# Edits to a minibinder against a Spirosoma response regulator receiver protein

The target is a response regulator receiver protein from Spirosoma.

Target sequence: MYMDTRTERGLVIFIATDSDDEFYFYRQAFADVCPVAILYFFTRKGDLLDALKQDIYPKPALIVMDWNMAARKGYVVLSWLAQSPVWQVIPVVIMTDAHKPVDEVKCAQLGYELVLPKEPSYTKQLKQLRGLVRAFM

Starting binder sequence: MSKEELIKEIEELKEELHILYKINNKGFRFFVKLEKEFKKEGASEEVLKKVKKAKRKFVEEKDEEAREVAREIIKLLEELKK

Predicted structure:
Amino acid sequence: MYMDTRTERGLVIFIATDSDDEFYFYRQAFADVCPVAILYFFTRKGDLLDALKQDIYPKPALIVMDWNMAARKGYVVLSWLAQSPVWQVIPVVIMTDAHKPVDEVKCAQLGYELVLPKEPSYTKQLKQLRGLVRAFM
Amino acid sequence: MSKEELIKEIEELKEELHILYKINNKGFRFFVKLEKEFKKEGASEEVLKKVKKAKRKFVEEKDEEAREVAREIIKLLEELKK
Repeated sequence: MYMDTRTERGLVIFIATDSDDEFYFYRQAFADVCPVAILYFFTRKGDLLDALKQDIYPKPALIVMDWNMAARKGYVVLSWLAQSPVWQVIPVVIMTDAHKPVDEVKCAQLGYELVLPKEPSYTKQLKQLRGLVRAFM
Repeated sequence: MSKEELIKEIEELKEELHILYKINNKGFRFFVKLEKEFKKEGASEEVLKKVKKAKRKFVEEKDEEAREVAREIIKLLEELKK
């Protein structure tokens, strides 16, 4: 391939969540809705910000991030992404639990307006993820 | 290890990391296809359960491998900063 990773960048999705069960869920869901996607997984161990800063991963077409990761330590990850010329153009979707309060105004002030509730059924979650793939990939 | 050798090792490991994620994704997709084919051939629920278990085991092992490579890259980056 004579080009850089631009073609593979369009296939890369970052998934940042705090549970292995959710990683398995996203693998299953994206195998259905976008089987060519290459999923990179990040945990709550605080390694996401360090990994982004050290530039050891290809740039994704989309970042799907749990609210817990997004709001952690005063929104440090979102703030960093928003200030980076390279990363600020990458779409971020923040996934929330239906019953937890979220500060959508703060996210919007940082430039991240796409805050979506986690759907309770697999069928509805697939529809939600298909919409994201269609919009951003 | 010299600074030049560290840089080369880091770049090789970054490529290995990306390859591991591609293998992990493609391997999971093959298991999804395998499960679908067994279902079409009339496989029992017990056989389908075993395929699902193998699918989960595959991704857990490959995720661990990828995390180990990423951790090694970070260690080398810290060494490079000395």

All structures and binding outcomes here were computed, and none was measured experimentally.

## N25W and F28Q

The first candidate combined N25W and F28Q in helix 1 and ranked far worse than the starting design, which remained the baseline. N25 had hydrogen-bonded to the backbone of target A37 and touched I38, while F28 lay against target Y24, R27, Q28 and A31. The candidate could not be placed reliably. Crowding by tryptophan or loss of the phenyl ring could be responsible.

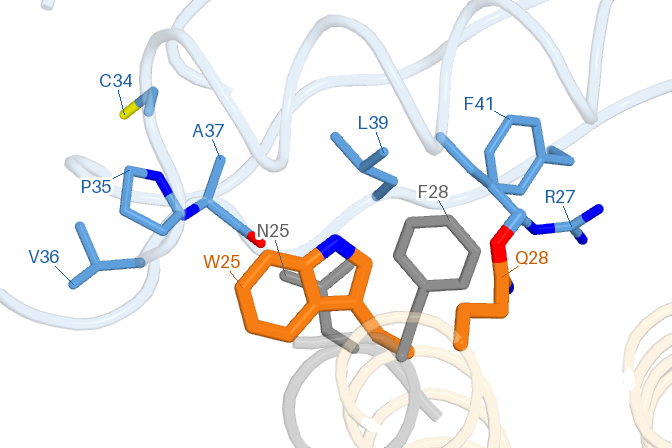
N25W and F28Q near target R27, A37 and L39, with old side chains gray, new ones orange and target residues blue. Each close-up shows one of several predicted models, with close polar atoms joined by dashes; the text follows the consensus of the predictions, so the two can differ.

## K52Y

K52Y in helix 2 left predicted affinity essentially unchanged and was not kept. Lysine had only grazed target Y24, whereas tyrosine packed against it, as did binder K55. The added contact brought no evident benefit.

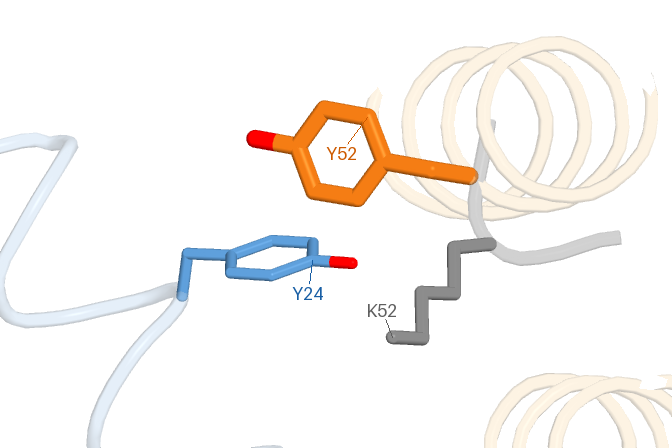
K52Y beside target Y24.

## I74K

With I74K in helix 2, the candidate ranked level with the baseline and was set aside. Lysine rested against target Q54 as isoleucine had, although binder L77 lost touch with that residue. This polar neighbor apparently did not require a hydrophobic partner.

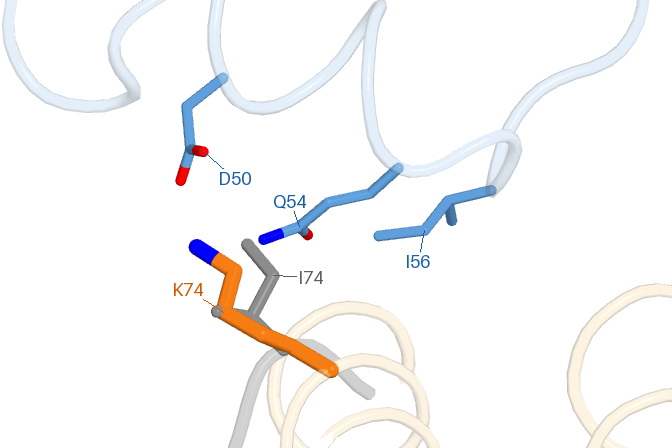
I74K with target D50, Q54 and I56.

## K14A and E78P

The calculation strongly disfavored K14A in helix 1 paired with E78P in helix 2, and both were dropped. K14 had hydrogen-bonded to the backbone of target D55 and leaned on I56, while E78 hardly reached target Q54. No dependable pose emerged. Alanine cannot make that side-chain bond and proline disrupts helices, so either may have contributed.

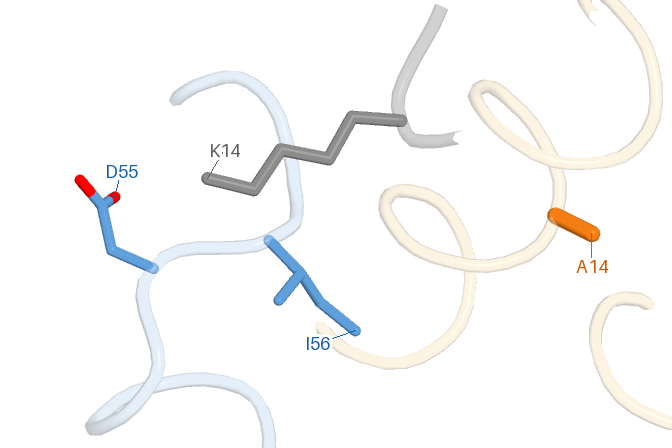
K14A near target D55 and I56, with the variant laid onto the earlier design's pose.

## Y21M and D63Y

Y21M in helix 1 and D63Y in helix 2 gave a much poorer predicted binder, which was discarded. Y21 had contacted target Y40 and Y57, and D63 had formed a salt bridge with target R27. Losing that charge pair was a plausible cost, but the new pose was uncertain and the edits' effects could not be separated.

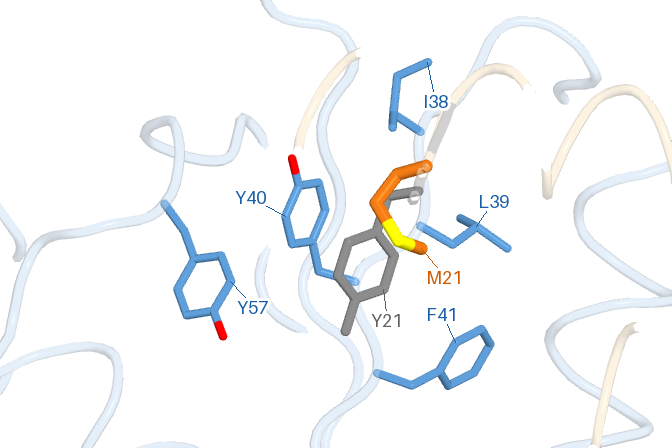
Y21M near target I38, Y40 and Y57.

## R56N

R56N in helix 2 made little difference to the ranking and was not adopted. Asparagine preserved the packing on target Y24 but gave up arginine's salt bridge with target D21. Binder K55 also lost its hydrogen bond to target Q28. Both polar links therefore seemed dispensable.

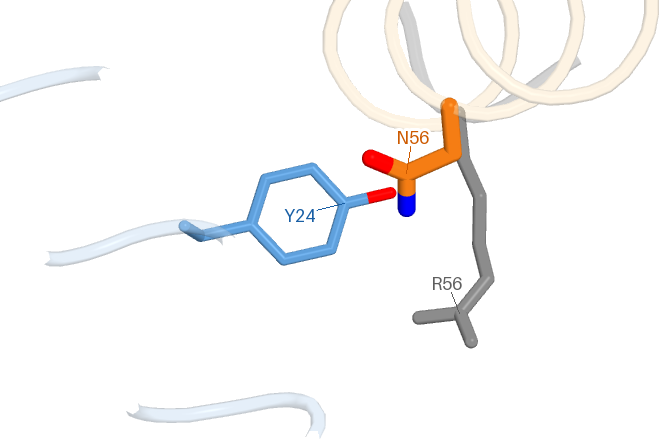
R56N beside target Y24, with the old binder laid onto the new pose.

## Y21E and L77Q

Predicted affinity decreased with Y21E in helix 1 and L77Q in helix 2, so the baseline stood. Y21 had lain against target Y40 and Y57, and L77 against target Q54. A charge beside those aromatic rings may have been costly to bury, although no trustworthy pose was available to support this.

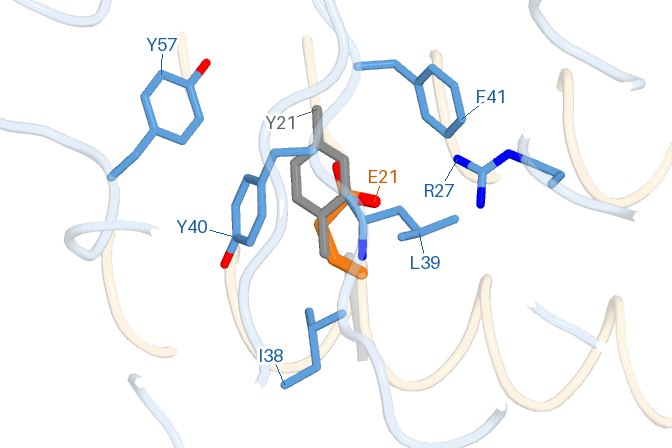
Y21E near target Y40, F41 and Y57.

## N24D and I74A

N24D in helix 1 with I74A in helix 2 ranked about the same and was not retained. Aspartate turned a marginal contact with target R27 into a salt bridge, while alanine largely withdrew from target Q54. Binder R29 reached target A31, but binder N25 and K55 lost their hydrogen bonds and L77 left target Q54. Gains and losses may have cancelled.

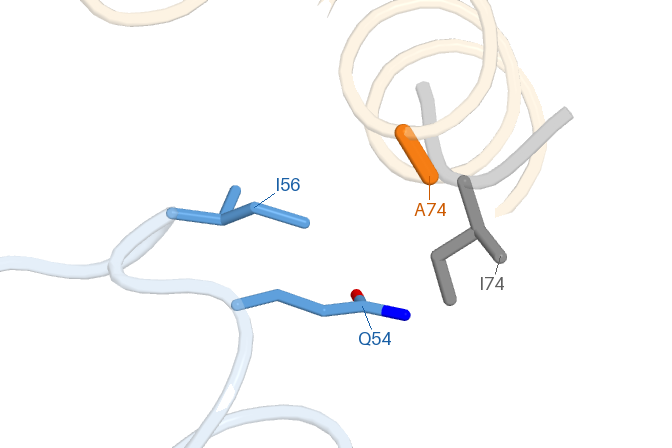
I74A near target Q54 and I56.

## K14I

On its own, K14I in helix 1 ranked worse and was rejected. The candidate's placement was unreliable, but isoleucine lacks the amine with which lysine had bonded to the backbone of target D55. Lysine's length and polar tip probably suited the target's D55–I56 loop better than a short hydrophobic group.

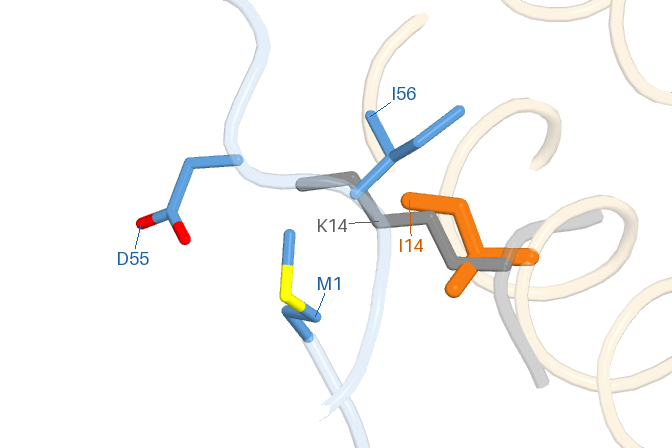
K14I near target D55 and I56.

## Y21L, K22R and I73L

Y21L and K22R in helix 1, together with I73L in helix 2, were disfavored by the calculation and not carried forward. Y21 had touched target Y40 and Y57, K22 had paired with target E8 and contacted I38, and I73 had met target I56. The edits preserved charge and broad hydrophobic character, so shape may have mattered, but the pose was too uncertain to tell.

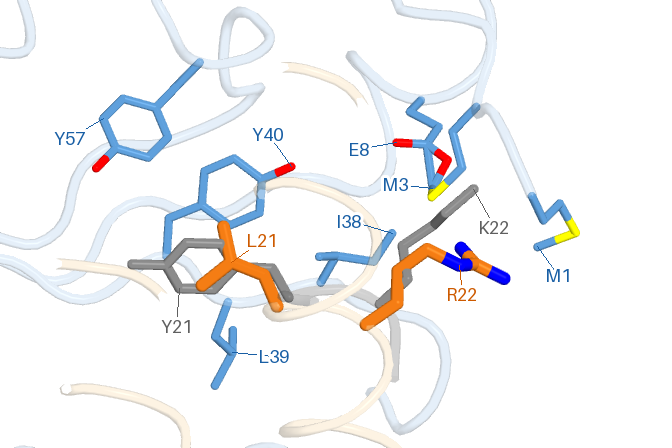
Y21L and K22R near target E8, I38, Y40 and Y57.

## K55F

Predicted affinity held steady with K55F in helix 2, and the baseline was kept. Lysine's hydrogen bond to target Q28 disappeared, and phenylalanine found no lasting partner. Binder L77 left target Q54, and binder K14 lost its bond to the backbone of target D55, suggesting that this bond alone did not explain lysine's value at position 14.

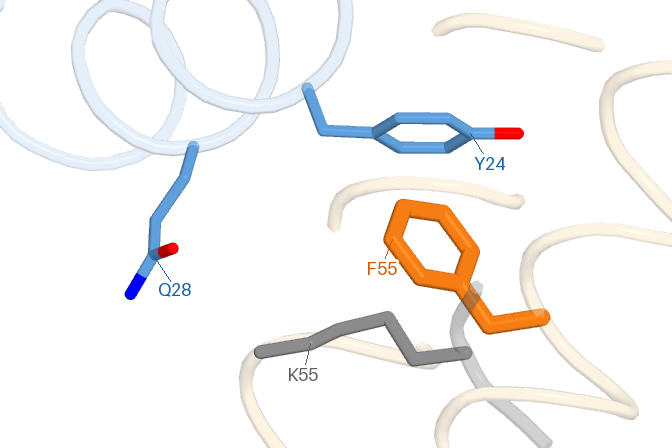
K55F near target Y24 and Q28.

## Y21T and I74H

Y21T in helix 1 and I74H in helix 2 produced a better predicted binder, which became the baseline. Threonine kept the contact with target Y40 but not Y57, showing that a ring was not essential here. Histidine retained isoleucine's packing on target Q54 and added a hydrogen bond, a natural match for a glutamine amide. Binder N25 lost its bond to the backbone of target A37. Neither edit was tested alone, so the credit stayed with the pair.

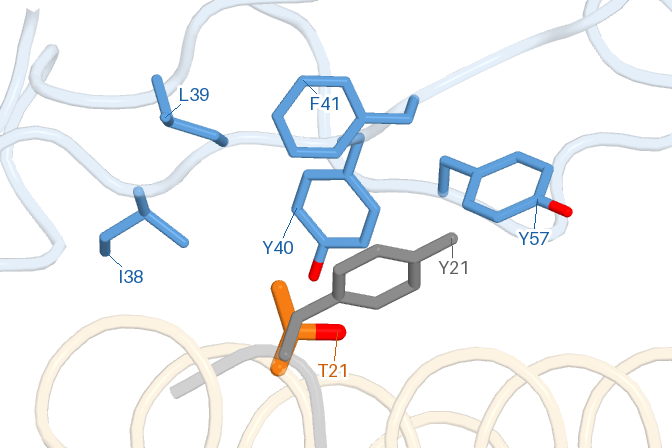
Y21T near target L39, Y40 and Y57.

## K26L, R29H and I73V

K26L and R29H in helix 1, plus I73V in helix 2, were neither favored nor disfavored and were left out. Position 26 stayed clear of the target, and valine maintained the contact with target I56. Histidine still touched target P35 but lost arginine's hydrogen bond to its backbone and the contact with target A31. Binder N25 switched its hydrogen bond from the backbone of target L39 to R27, and binder E78 bonded to target Q54, perhaps compensating.

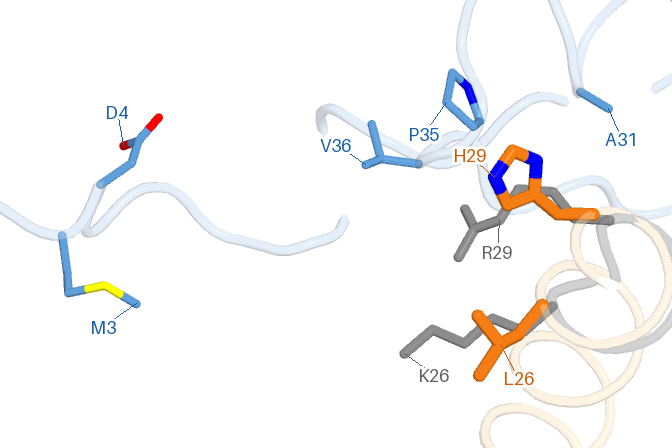
R29H and K26L near target A31, P35 and V36.

## K26G, R29E and A70L

Predicted affinity increased with K26G and R29E in helix 1 and A70L in helix 2, and all were carried into the baseline. Position 26 again had no stable partner, and glutamate kept only the packing on target P35. Alanine had scarcely reached target Y57, whereas the larger leucine settled against target I56. Binder H18 gained contact with target P58, and binder N25 again traded the backbone of target L39 for R27. Hydrophobic packing by L70 was a plausible source of the gain, though it was not isolated.

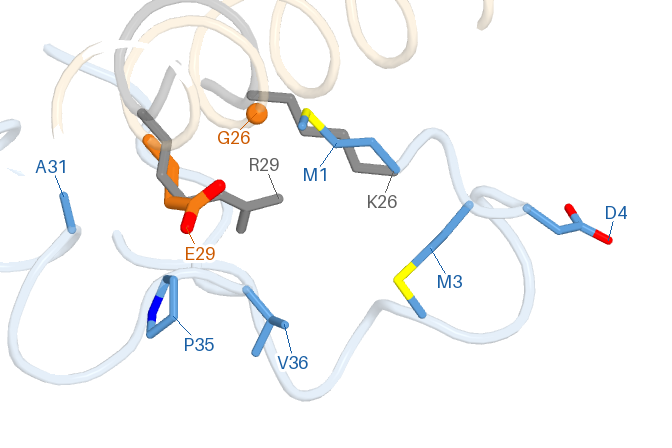
R29E and K26G near target D4, A31 and P35.

## F30W and V59E

A candidate carrying F30W in helix 1 and V59E in helix 2 ranked far worse and was discarded. F30 had made no persistent target contact, while V59 had packed against target R27. No credible pose was obtained. Glutamate may have fitted poorly beside target F23 and Y24 despite the nearby positive charge, or tryptophan may have disturbed the binder itself.

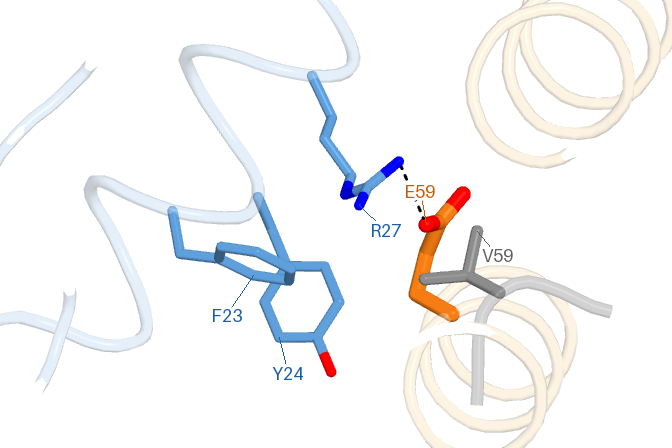
V59E near target F23, Y24 and R27.

## E15I, N24R and D63E

Predicted affinity fell sharply with E15I and N24R in helix 1 and D63E in helix 2, leaving the baseline in place. E15 had no regular target partner, N24 had brushed target R27, and D63 had formed a salt bridge with it. The pose was unresolved, but arginine could have repelled R27, and the longer glutamate could have misaligned the bridge.

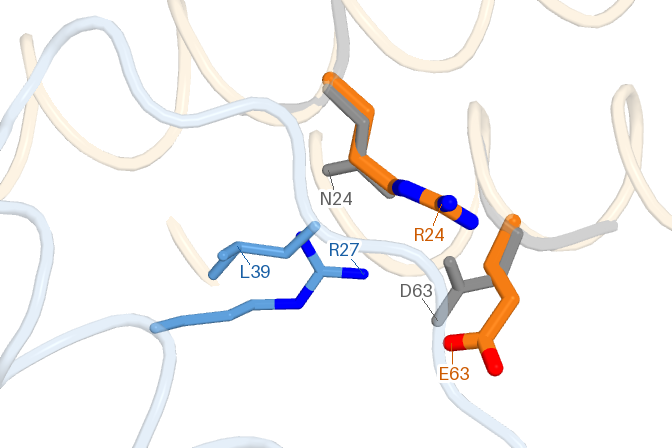
N24R and D63E near target R27 and L39, with the variant laid onto the earlier design's pose.

## L77K

L77K in helix 2 was favored by the calculation and entered the baseline. Leucine had contacted target I56, whereas lysine spanned both I56 and Q54, plausibly because its long chain could pack while leaving its charge exposed. Binder K14 gained a salt bridge with target D55, and binder V59 reached target F23. Binder V32 shifted from target A31 to Q28, and binder H18 left target P58. The benefit may thus have been partly indirect.

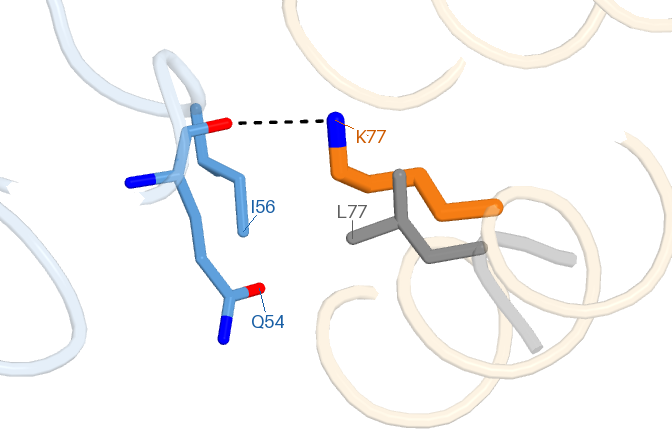
L77K with target Q54 and I56.

## Overall design and target preferences

The best design carried Y21T, K26G, R29E, A70L, I74H and L77K. It ranked far better than the start and had a confidently predicted interface.

Final binder sequence: MSKEELIKEIEELKEELHILTKINNGGFEFFVKLEKEFKKEGASEEVLKKVKKAKRKFVEEKDEEAREVLREIHKLKEELKK

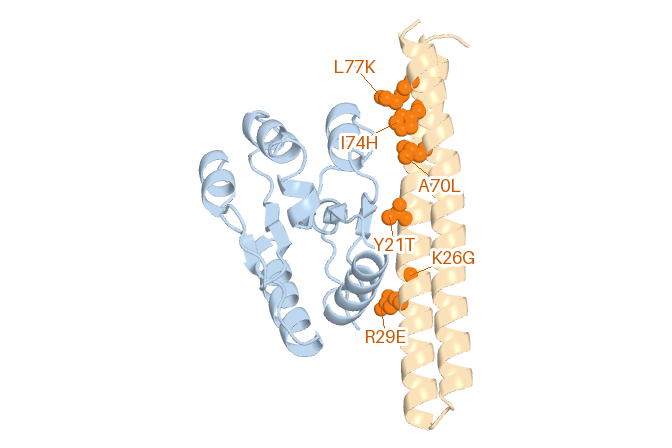
The final complex, with the target pale blue, the binder pale orange and side chains that differ from the start shown as orange spheres.

Around the target's Q54–Y57 stretch, the predictions favored lysine at binder positions 14 and 77, the only preferences isolated by single edits. They also favored a design with hydrophobic L17, L70 and I73 against target I56 and Y57, and hydrogen-bonding H74 at target Q54.

At the target's I38–Y40 strand, the favored design used H18 to bond with target Y40 and E8, K22 to pair with target E8, and a small T21. On the target helix bearing Y24 and R27, it retained aromatic F28, compact hydrophobic V59 and acidic D63. Binder positions 52, 55 and 56 tolerated the substitutions tried.

The predictions argued most directly against replacing K14 with isoleucine. They also disfavored candidates that altered F28, V59 or D63, placed arginine at 24 or proline at 78, or put methionine, glutamate or leucine at 21, although each of those changes was accompanied by others.